Q: The target is a chromo domain-containing protein from Rhizoctonia solani, possibly just one domain of it: MGEEEYKVEQIIDAKQQQGKWFYLIKWKGYGPEDNSWEPEELLEHSQEEIKRFNQTRLKKACDSAKSL

The starting antibody Fv, numbered sequentially along each chain, is: VH: EVQLQQSGTVLARPGASVKMSCEASGYTFTKYYMHWVKQRPGQGLEWIGAIYPGKGTTSYIQKFKGKAKLTAVTSTTSVYMELSSLTNEDSAVYYCTLLPHAGRTDYWGQGTLVTVSA VL: EIVLTQSPVTLSVTPGDSVSLSCRASRDIMRNLHWFQQTSHESPRLLIKYASKLASGIPSRFSGSGSGTDFTLSINSVETEDFGMYFCQQSFSFPLTFGGGTKLEIK

Modelled complex:
């Protein structure tokens, strides 16, 4: 209950659906079968994790383009 | 444990305003949206809007823009909803709620009954 | 706004019957659809989250299925405490919305 039920452990993936960003969330204390796609606008408490995930994704895309 | 305690029954006249409260405890108040839901007698549930107390960000469904106003007071971990220009259509039970996500179950206040009559 | 249409409006059944309730979304909401029960004059409670995940403490006779626009809540062998209102709710995008509800009543 309490704090553990509300915590994002990790953002695993991202996608756009109908022009909105969704993030695949691994929830602390739950297995991967409980991962869920959450819209960005409903993840106010995880904004720093979203920023970090997006920065990593942009770097990876840039590195892949260089190798071509 | 999470608890949402709502203010008591309101009797109001048409054209007046009412402000009701939802006092939250048992979790980090500023990290989660508080949602408000309307239910007229014998009717379904209507989502009104939500407030994120950490930033004061609000979202409302179109029907309630200009009708409902959500505010939050961090020092008392309380959310308030003000309904303006009351009519008979505003007579309902109003719930504050933490709606679920994968890592959390739902929590609901006990509801505030608003009765609007001449 | 995403419209959720529940059908039927009313189901009249005898305890022991198995039933299915429908919720259809006006557009693709992935699996971000939840089911609530409201019995008597109490606050609603969660039954199913994310289309098919049973909420904690909910009896296993409840189950959910679907994705995209078509969702189903199933109750295997209805019990007397199950009579009441059932609502679907989407968490795909603001504004959040509820379906109009299905009343499960004793025949």
């Amino acid at each position: 209950m309490g704090e553990e039920e509300y915590k994002v452990e990790q953002i695993i993936d991202a996608k756009q659906q109908q022009g909105k960003w969704f993030y695949l969330i691994k929830w602390k204390g739950y297995g991967p079968e409980d991962n869920s796609w959450e819209p960005e606008e409903l993840l106010e408490h995880s904004q720093e994790e979203i920023k970090r995930f997006n920065q990593t994704r942009l770097k990876k895309a840039c590195d892949s383009a260089k190798s071509l | 444990e999470v608890q949402l305690q709502q203010s008591g029954t309101v009797l109001a006249r048409p054209g007046a305003s009412v402000k009701m409260s939802c006092e939250a405890s048992g979790y980090t108040f500023t990290k989660y949206y508080m949602h408000w839901v309307k239910q007229r007698p014998g009717q379904g549930l209507e989502w009104i809007g939500a407030i994120y107390p950490g930033k004061g960000t609000t979202s409302y469904i179109q029907k309630f823009k200009g009708k409902a106003k959500l505010t939050a007071v961090t020092s008392t971990t309380s959310v308030y909803m003000e309904l303006s220009s009351l009519t008979n259509e505003d007579s309902a039970v109003y719930y504050c709620t933490l709606l679920p996500h994968a890592g959390r179950t739902d929590y609901w206040g006990q509801g505030t009954l608003v009765t609007v009559s001449a | 706004e995403i419209v959720l249409t529940q059908s039927p409006v009313t189901l009249s059944v005898t305890p022991g019957d198995s039933v299915s309730l429908s919720c259809r979304a006006s557009r693709d909401i992935m699996r971000n659809l939840h089911w609530f029960q409201q019995t008597s004059h109490e606050s609603p409670r969660l039954l199913i989250k994310y289309a098919s995940k049973l909420a904690s403490g909910i009896p296993s006779r409840f189950s959910g299925s679907g994705s995209g626009t078509d969702f189903t809540l199933s109750i295997n062998s209805v019990e007397t405490e199950d009579f009441g209102m059932y609502f679907c709710q989407q968490s795909f995008s603001f504004p959040l919305t509820f379906g109009g509800g299905t009343k499960l009543e004793i025949k």

Where does it sit?

A: VL meets the target's strands around Gln17, Phe22 and Ser36 to Glu38. VH covers the target's Tyr6 and Trp27, and both chains reach its loop from Glu41 to His45. Every structure and outcome here is computed, and none is measured.

Q: VL Phe92, in CDR-L3, rests against the target's Gln17, Gln18 and Phe22. Would F92I compromise the hold?

A: Yes, the predicted hold weakens. No reliable pose emerges, but a branched aliphatic side chain may be a poor substitute for a flat ring here.

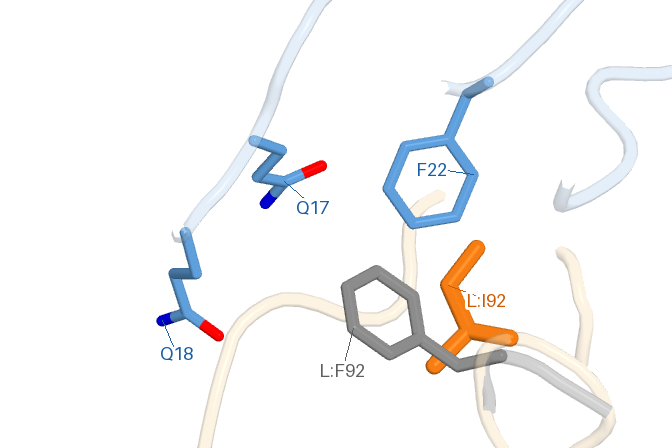
VL F92I by the target's Gln17, Gln18 and Phe22, with the old side chain gray, the new orange and target residues blue. These views use one predicted model apiece and draw its polar contacts as dashes; the text goes by what most predictions agree on, which may be fewer bonds.

Q: VL Ser91 grazes the target's Pro39 and Leu42, while VL Phe94 packs against Glu41 and Leu42 and hydrogen-bonds to Glu41 through its backbone. How would S91M with F94N fare?

A: Likely far worse than the start, with no dependable pose. Methionine may crowd the interface, or asparagine may cover Leu42 poorly.

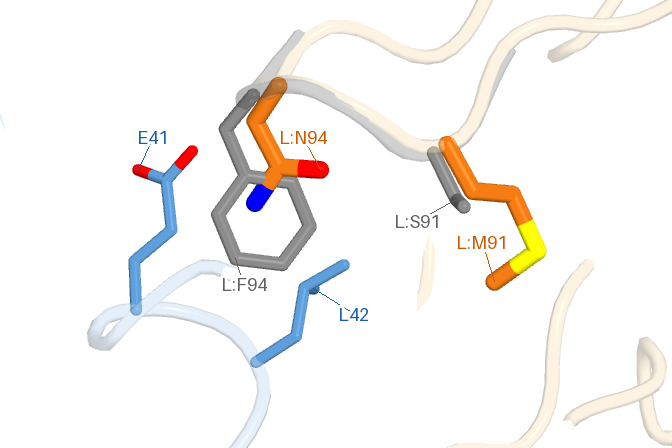
VL S91M and F94N near the target's Glu41 and Leu42.

Q: VL Tyr50, in CDR-L2, lies against the target's Ser36 and Glu38, hydrogen-bonding to the latter. VL Ser93 touches its Lys20. What is the effect of Y50T with S93D?

A: Strongly negative, as predicted, and the pose is uncertain. Threonine probably lacks tyrosine's reach, and aspartate adds negative charge near an acidic target. Either could be responsible.

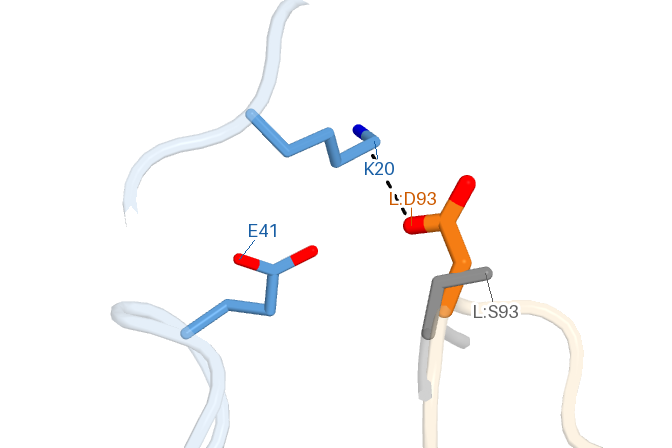
VL S93D near the target's Lys20 and Glu41.

Q: VH Ala102, in CDR-H3, packs against the target's Trp27. What is the verdict on A102G?

A: Favorable: stronger predicted binding, so it becomes the best design so far. Glycine only brushes the target's Trp27, Tyr30, Asp34, Ser36 and Glu38, while VH Tyr32 and His101 lose contacts with its Tyr6. The contacts don't explain the gain, though glycine may let the loop settle with less strain.

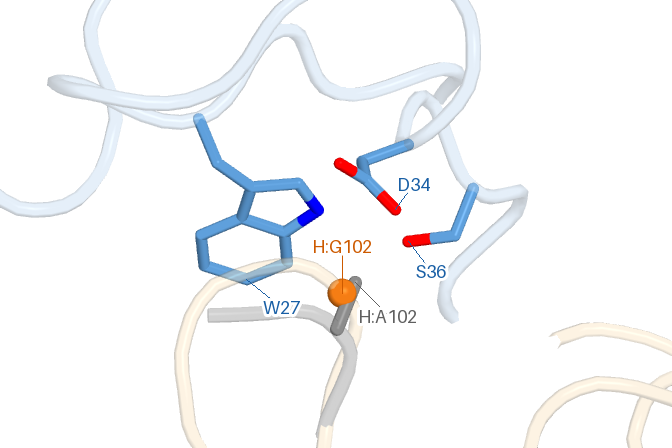
VH A102G by the target's Trp27, Asp34 and Ser36.

Q: VL Arg27, in CDR-L1, now just skims the target's Gln18, and VL Phe94 still covers Glu41 and Leu42. Would binding suffer with R27Y and F94R?

A: Yes, predicted binding suffers. Tyr27 also skims Gln18. Arg94 forms a salt bridge with the target's Glu44 but stops packing against Glu41, and VH Tyr33 leaves Leu42. The new charge pair may not repay the disturbed packing.

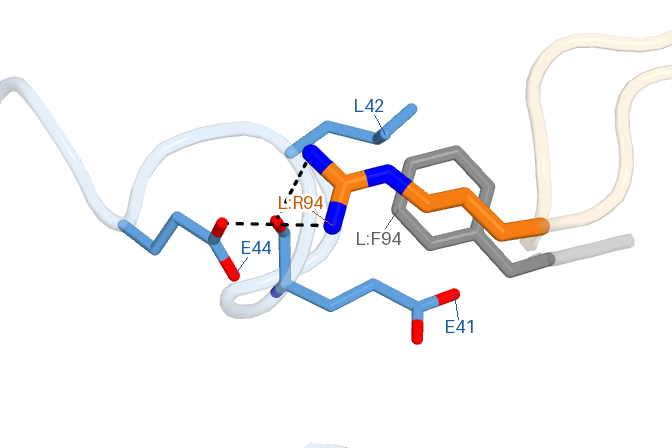
VL F94R by the target's Glu41, Leu42 and Glu44.

Q: VH His101 touches the target's Trp27, and VL Met30 its Gln17 and Phe22. Would H101F with M30T loosen the grip?

A: Yes, it is expected to. Phe101 adds contacts with the target's Glu38, Leu42 and His45, but Thr30 loses Phe22 and only grazes Lys15 and Gln17. Threonine may be too short, or histidine's polarity may be missed.

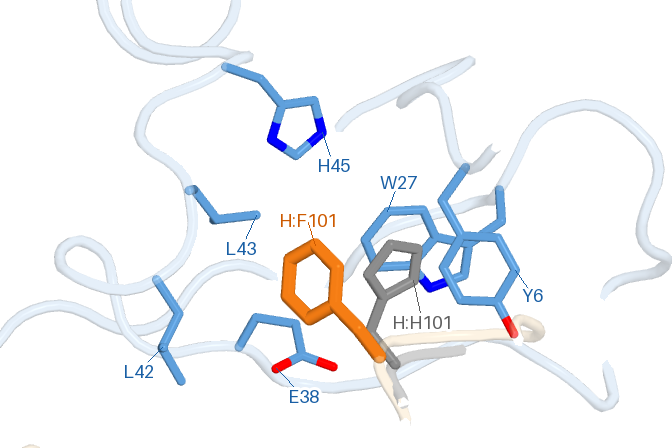
VH H101F among the target's Tyr6, Trp27, Glu38, Leu42, Leu43 and His45.

Q: VH Gly103 makes a backbone hydrogen bond to the target's Tyr30, and VL Lys53 a salt bridge to its Asp34. How would G103P with K53R compare?

A: Likely better, and this variant becomes the best design so far. Pro103 nestles against the target's Tyr6, Trp27 and Tyr30. Arg53 lies against Asp34 and hydrogen-bonds to the backbone of Asp34 and Asn35. Proline's ring suits aromatic faces and may stiffen the loop, though either mutation could be contributing.

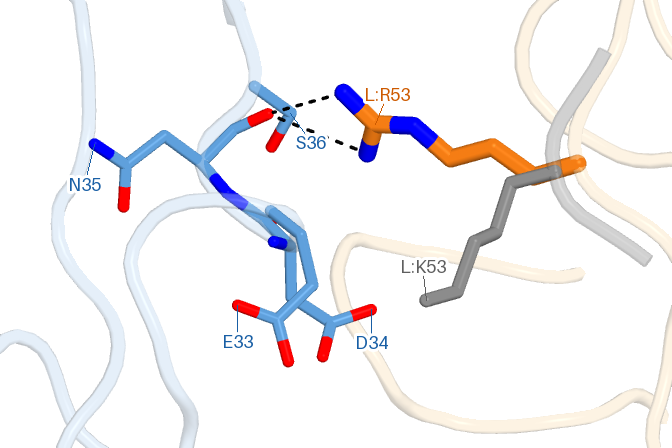
VL K53R beside the target's Glu33, Asp34, Asn35 and Ser36.

Q: VL Phe92 still spans the target's Gln17, Gln18 and Phe22. What does F92L do?

A: Its predicted effect is negative. Leucine keeps only Phe22, and nearby VL Asp28 and Met30 shift their contacts. With isoleucine also worse, the position seems to need a broad ring more than hydrophobicity alone.

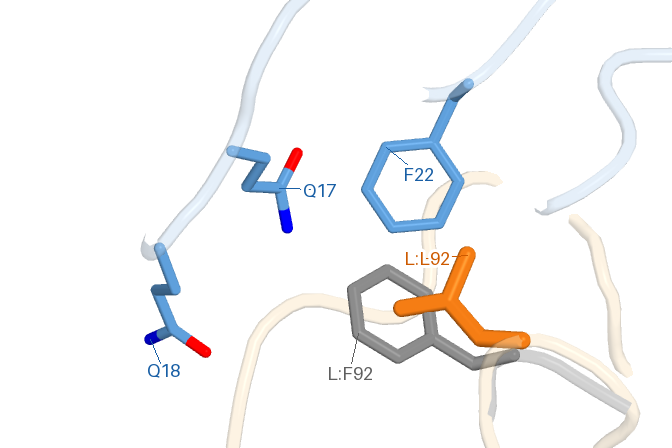
VL F92L by the target's Gln17, Gln18 and Phe22.

Q: VH Thr57, in CDR-H2, hardly reaches the target's Glu44, and VL Phe94 sits on Glu41 and Leu42. What is the verdict on T57K with F94L?

A: Favorable in the prediction, so both carry forward. Lys57 forms a salt bridge with Glu44, and Leu94 preserves phenylalanine's contacts. VH Val2, Gly26 and Tyr27 also engage the target's Glu4. Unlike the Arg94 variant, this one pairs a charge with Glu44 while keeping position 94 hydrophobic, which may explain the gain.

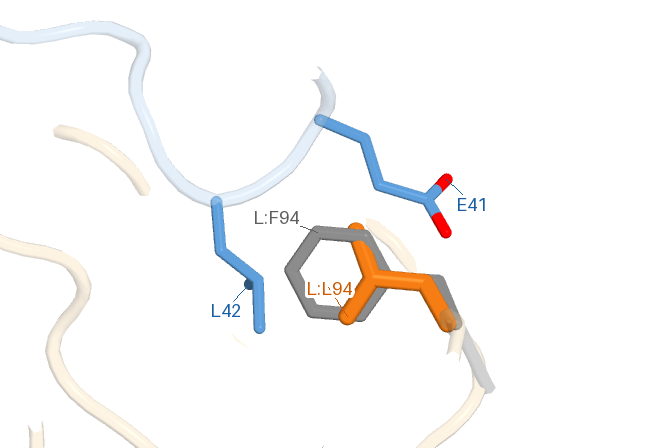
VL F94L against the target's Glu41 and Leu42.

Q: VH Tyr52 packs against the target's Glu44 and His45, hydrogen-bonding to the His45 backbone. VL Arg53 bonds to the Asn35 backbone. Would binding suffer with Y52K and R53Y?

A: Yes, predicted binding falls sharply. Lys52 touches only Glu44, Tyr53 finds no stable partner, and the three new Glu4 contacts vanish. Losing polar anchors on both chains is a plausible cause.

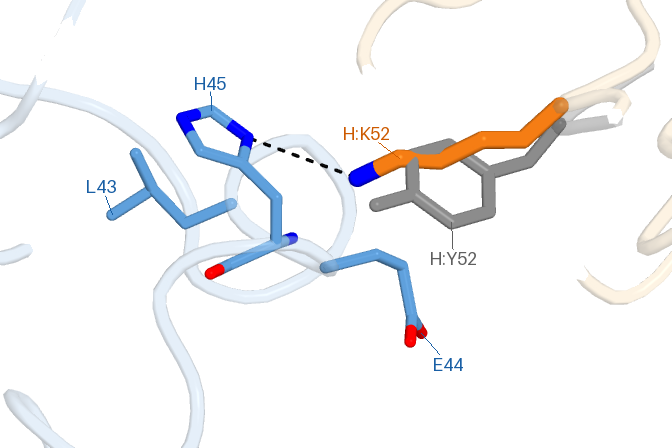
VH Y52K by the target's Leu43, Glu44 and His45.

Q: VH Pro103 now contacts the target's Tyr6, Trp27, Tyr30 and Asp34. VL Asp28 hydrogen-bonds to its Gln17 and, through the backbone, Gln18. Would P103L with D28L compromise the hold?

A: Yes, severely, by prediction. Leu103 merely brushes Tyr6 and Tyr30, Leu28 keeps only the backbone bond, and the same Glu4 contacts go. Leucine probably supplies neither proline's compact fit nor aspartate's hydrogen bonding.

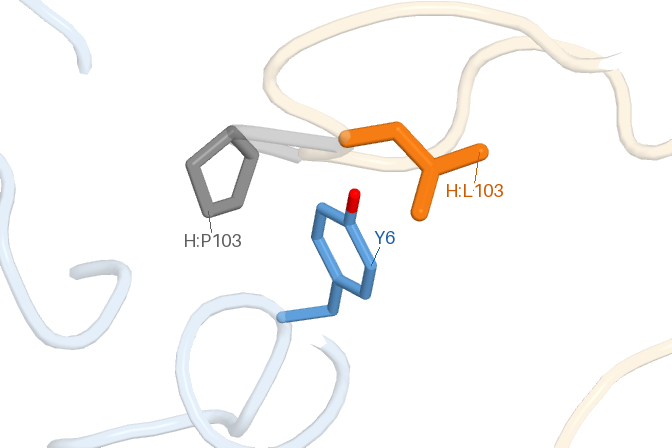
VH P103L near the target's Tyr6, with the old binder laid onto the new pose.

Q: VH Thr28, in CDR-H1, shares a backbone-to-backbone hydrogen bond with the target's Glu4. How would T28H fare?

A: Likely on par with the best design so far, so it is not kept. Histidine packs against Glu4 instead, perhaps an even trade.

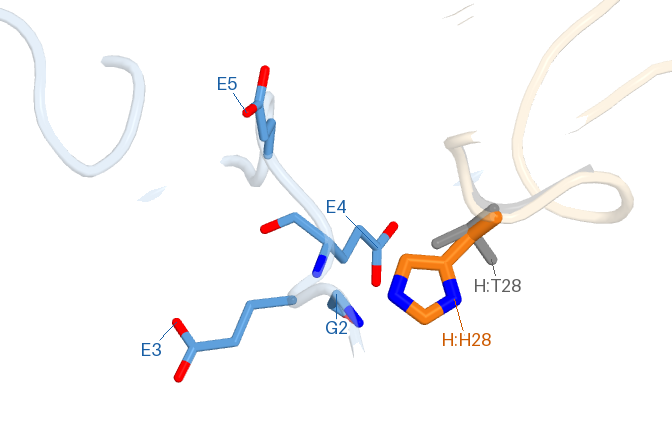
VH T28H beside the target's Gly2, Glu3, Glu4 and Glu5.

Q: VH Pro103 sits against the target's aromatic cluster, and VL Arg27 now hydrogen-bonds to its Gln18. What is the effect of P103G with R27G?

A: Negative, as modelled. Gly103 only skims Trp27 and Tyr30, Gly27 has no lasting contact, and Glu4 contacts again drop away. This fits a preference for proline at 103, though the missing arginine may matter too.

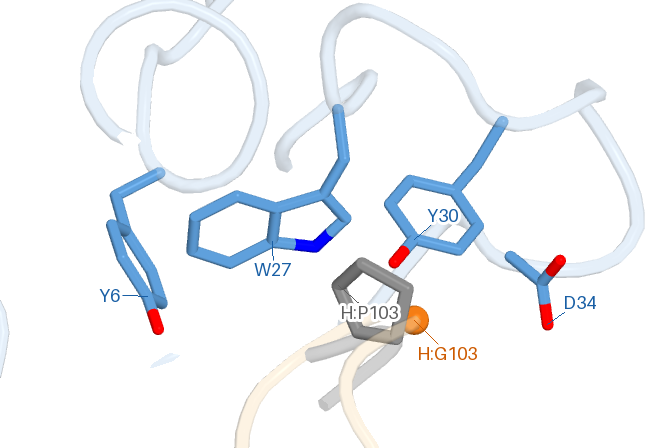
VH P103G by the target's Tyr6, Trp27, Tyr30 and Asp34.

Q: VH Tyr27 leans on the target's Glu4. What is the verdict on Y27H?

A: Indifferent: no real predicted change, and it is not adopted. His27 makes no steady contact, and neighboring bonds to the target's Glu4 and Glu5 go. New hydrogen bonds from VH Tyr33 and Lys55 to the target's Glu41 and Glu44 backbone may compensate.

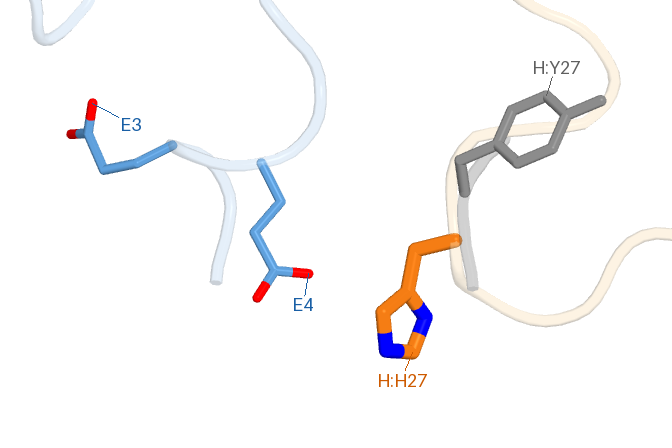
VH Y27H near the target's Glu3 and Glu4.

Q: VH Tyr33 covers the target's Leu42 and Glu44, and VL Met30 its Gln17 and Phe22. Would binding suffer with Y33W and M30L?

A: No, predicted binding holds steady, and neither is kept. Both retain the old packing. Trp33 adds a hydrogen bond to the target's Glu41 backbone, and Leu30 reaches its Lys15. Similar chemistry seems to do the same job.

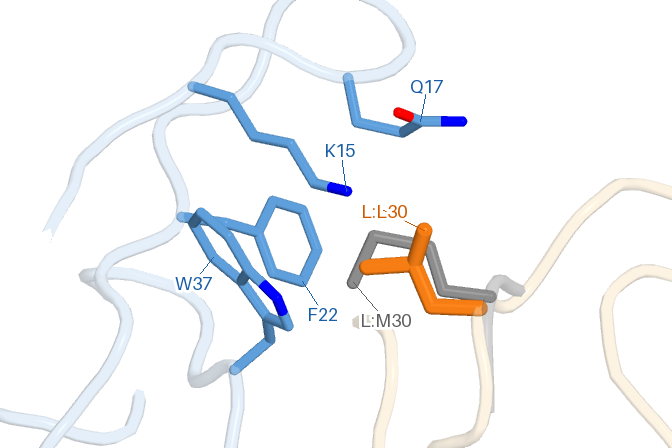
VL M30L among the target's Lys15, Gln17, Phe22 and Trp37.

Q: VH Gly26 bonds to the target's Glu4 backbone, and VH Tyr27 rests on that residue. Would G26H with Y27K weaken the hold?

A: Unlikely; the predicted hold stays about the same, so the best design so far stands. Neither new residue holds onto the target, while VH Tyr33 and Lys55 again gain bonds along the Glu41 to Glu44 stretch. The Glu4 contacts appear replaceable.

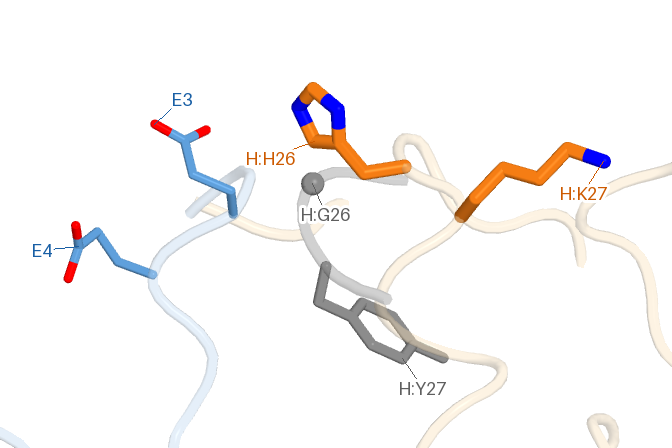
VH G26H and Y27K near the target's Glu3 and Glu4.

Q: Which design is best overall?

A: The one carrying VH T57K, A102G and G103P with VL K53R and F94L. It is predicted to bind far better than the start, with a confidently modelled interface: VH: EVQLQQSGTVLARPGASVKMSCEASGYTFTKYYMHWVKQRPGQGLEWIGAIYPGKGKTSYIQKFKGKAKLTAVTSTTSVYMELSSLTNEDSAVYYCTLLPHGPRTDYWGQGTLVTVSA VL: EIVLTQSPVTLSVTPGDSVSLSCRASRDIMRNLHWFQQTSHESPRLLIKYASRLASGIPSRFSGSGSGTDFTLSINSVETEDFGMYFCQQSFSLPLTFGGGTKLEIK

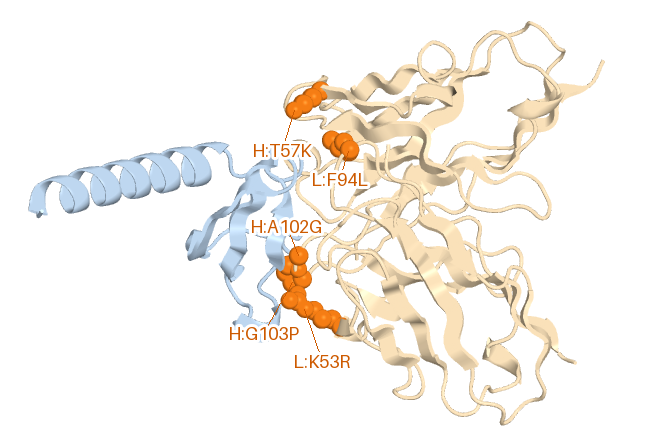
The whole final complex, with the target pale blue, the binder pale orange and side chains that differ from the start as orange spheres.

Q: What does this target want from a binder?

A: The predictions favor glycine at VH 102 and phenylalanine at VL 92, across the target's Gln17, Gln18 and Phe22. Those have the clearest support, since the other interface preferences come from paired mutations.

They also favor proline at VH 103 against the target's Tyr6, Trp27 and Tyr30. Around its Glu41 to His45 loop, they favor a hydrophobic VL 94, an aromatic VH 33, tyrosine at VH 52 and lysine at VH 57. On VL, Asp28, Tyr50 and Arg53 supply hydrogen bonds, and methionine or leucine at 30 covers the target's Phe22. VH 26 to 28 tolerate change.

The predictions argue against aliphatic replacements at VL 92, polar side chains at VL 94, and giving up close packing for charge alone, even on this acidic surface.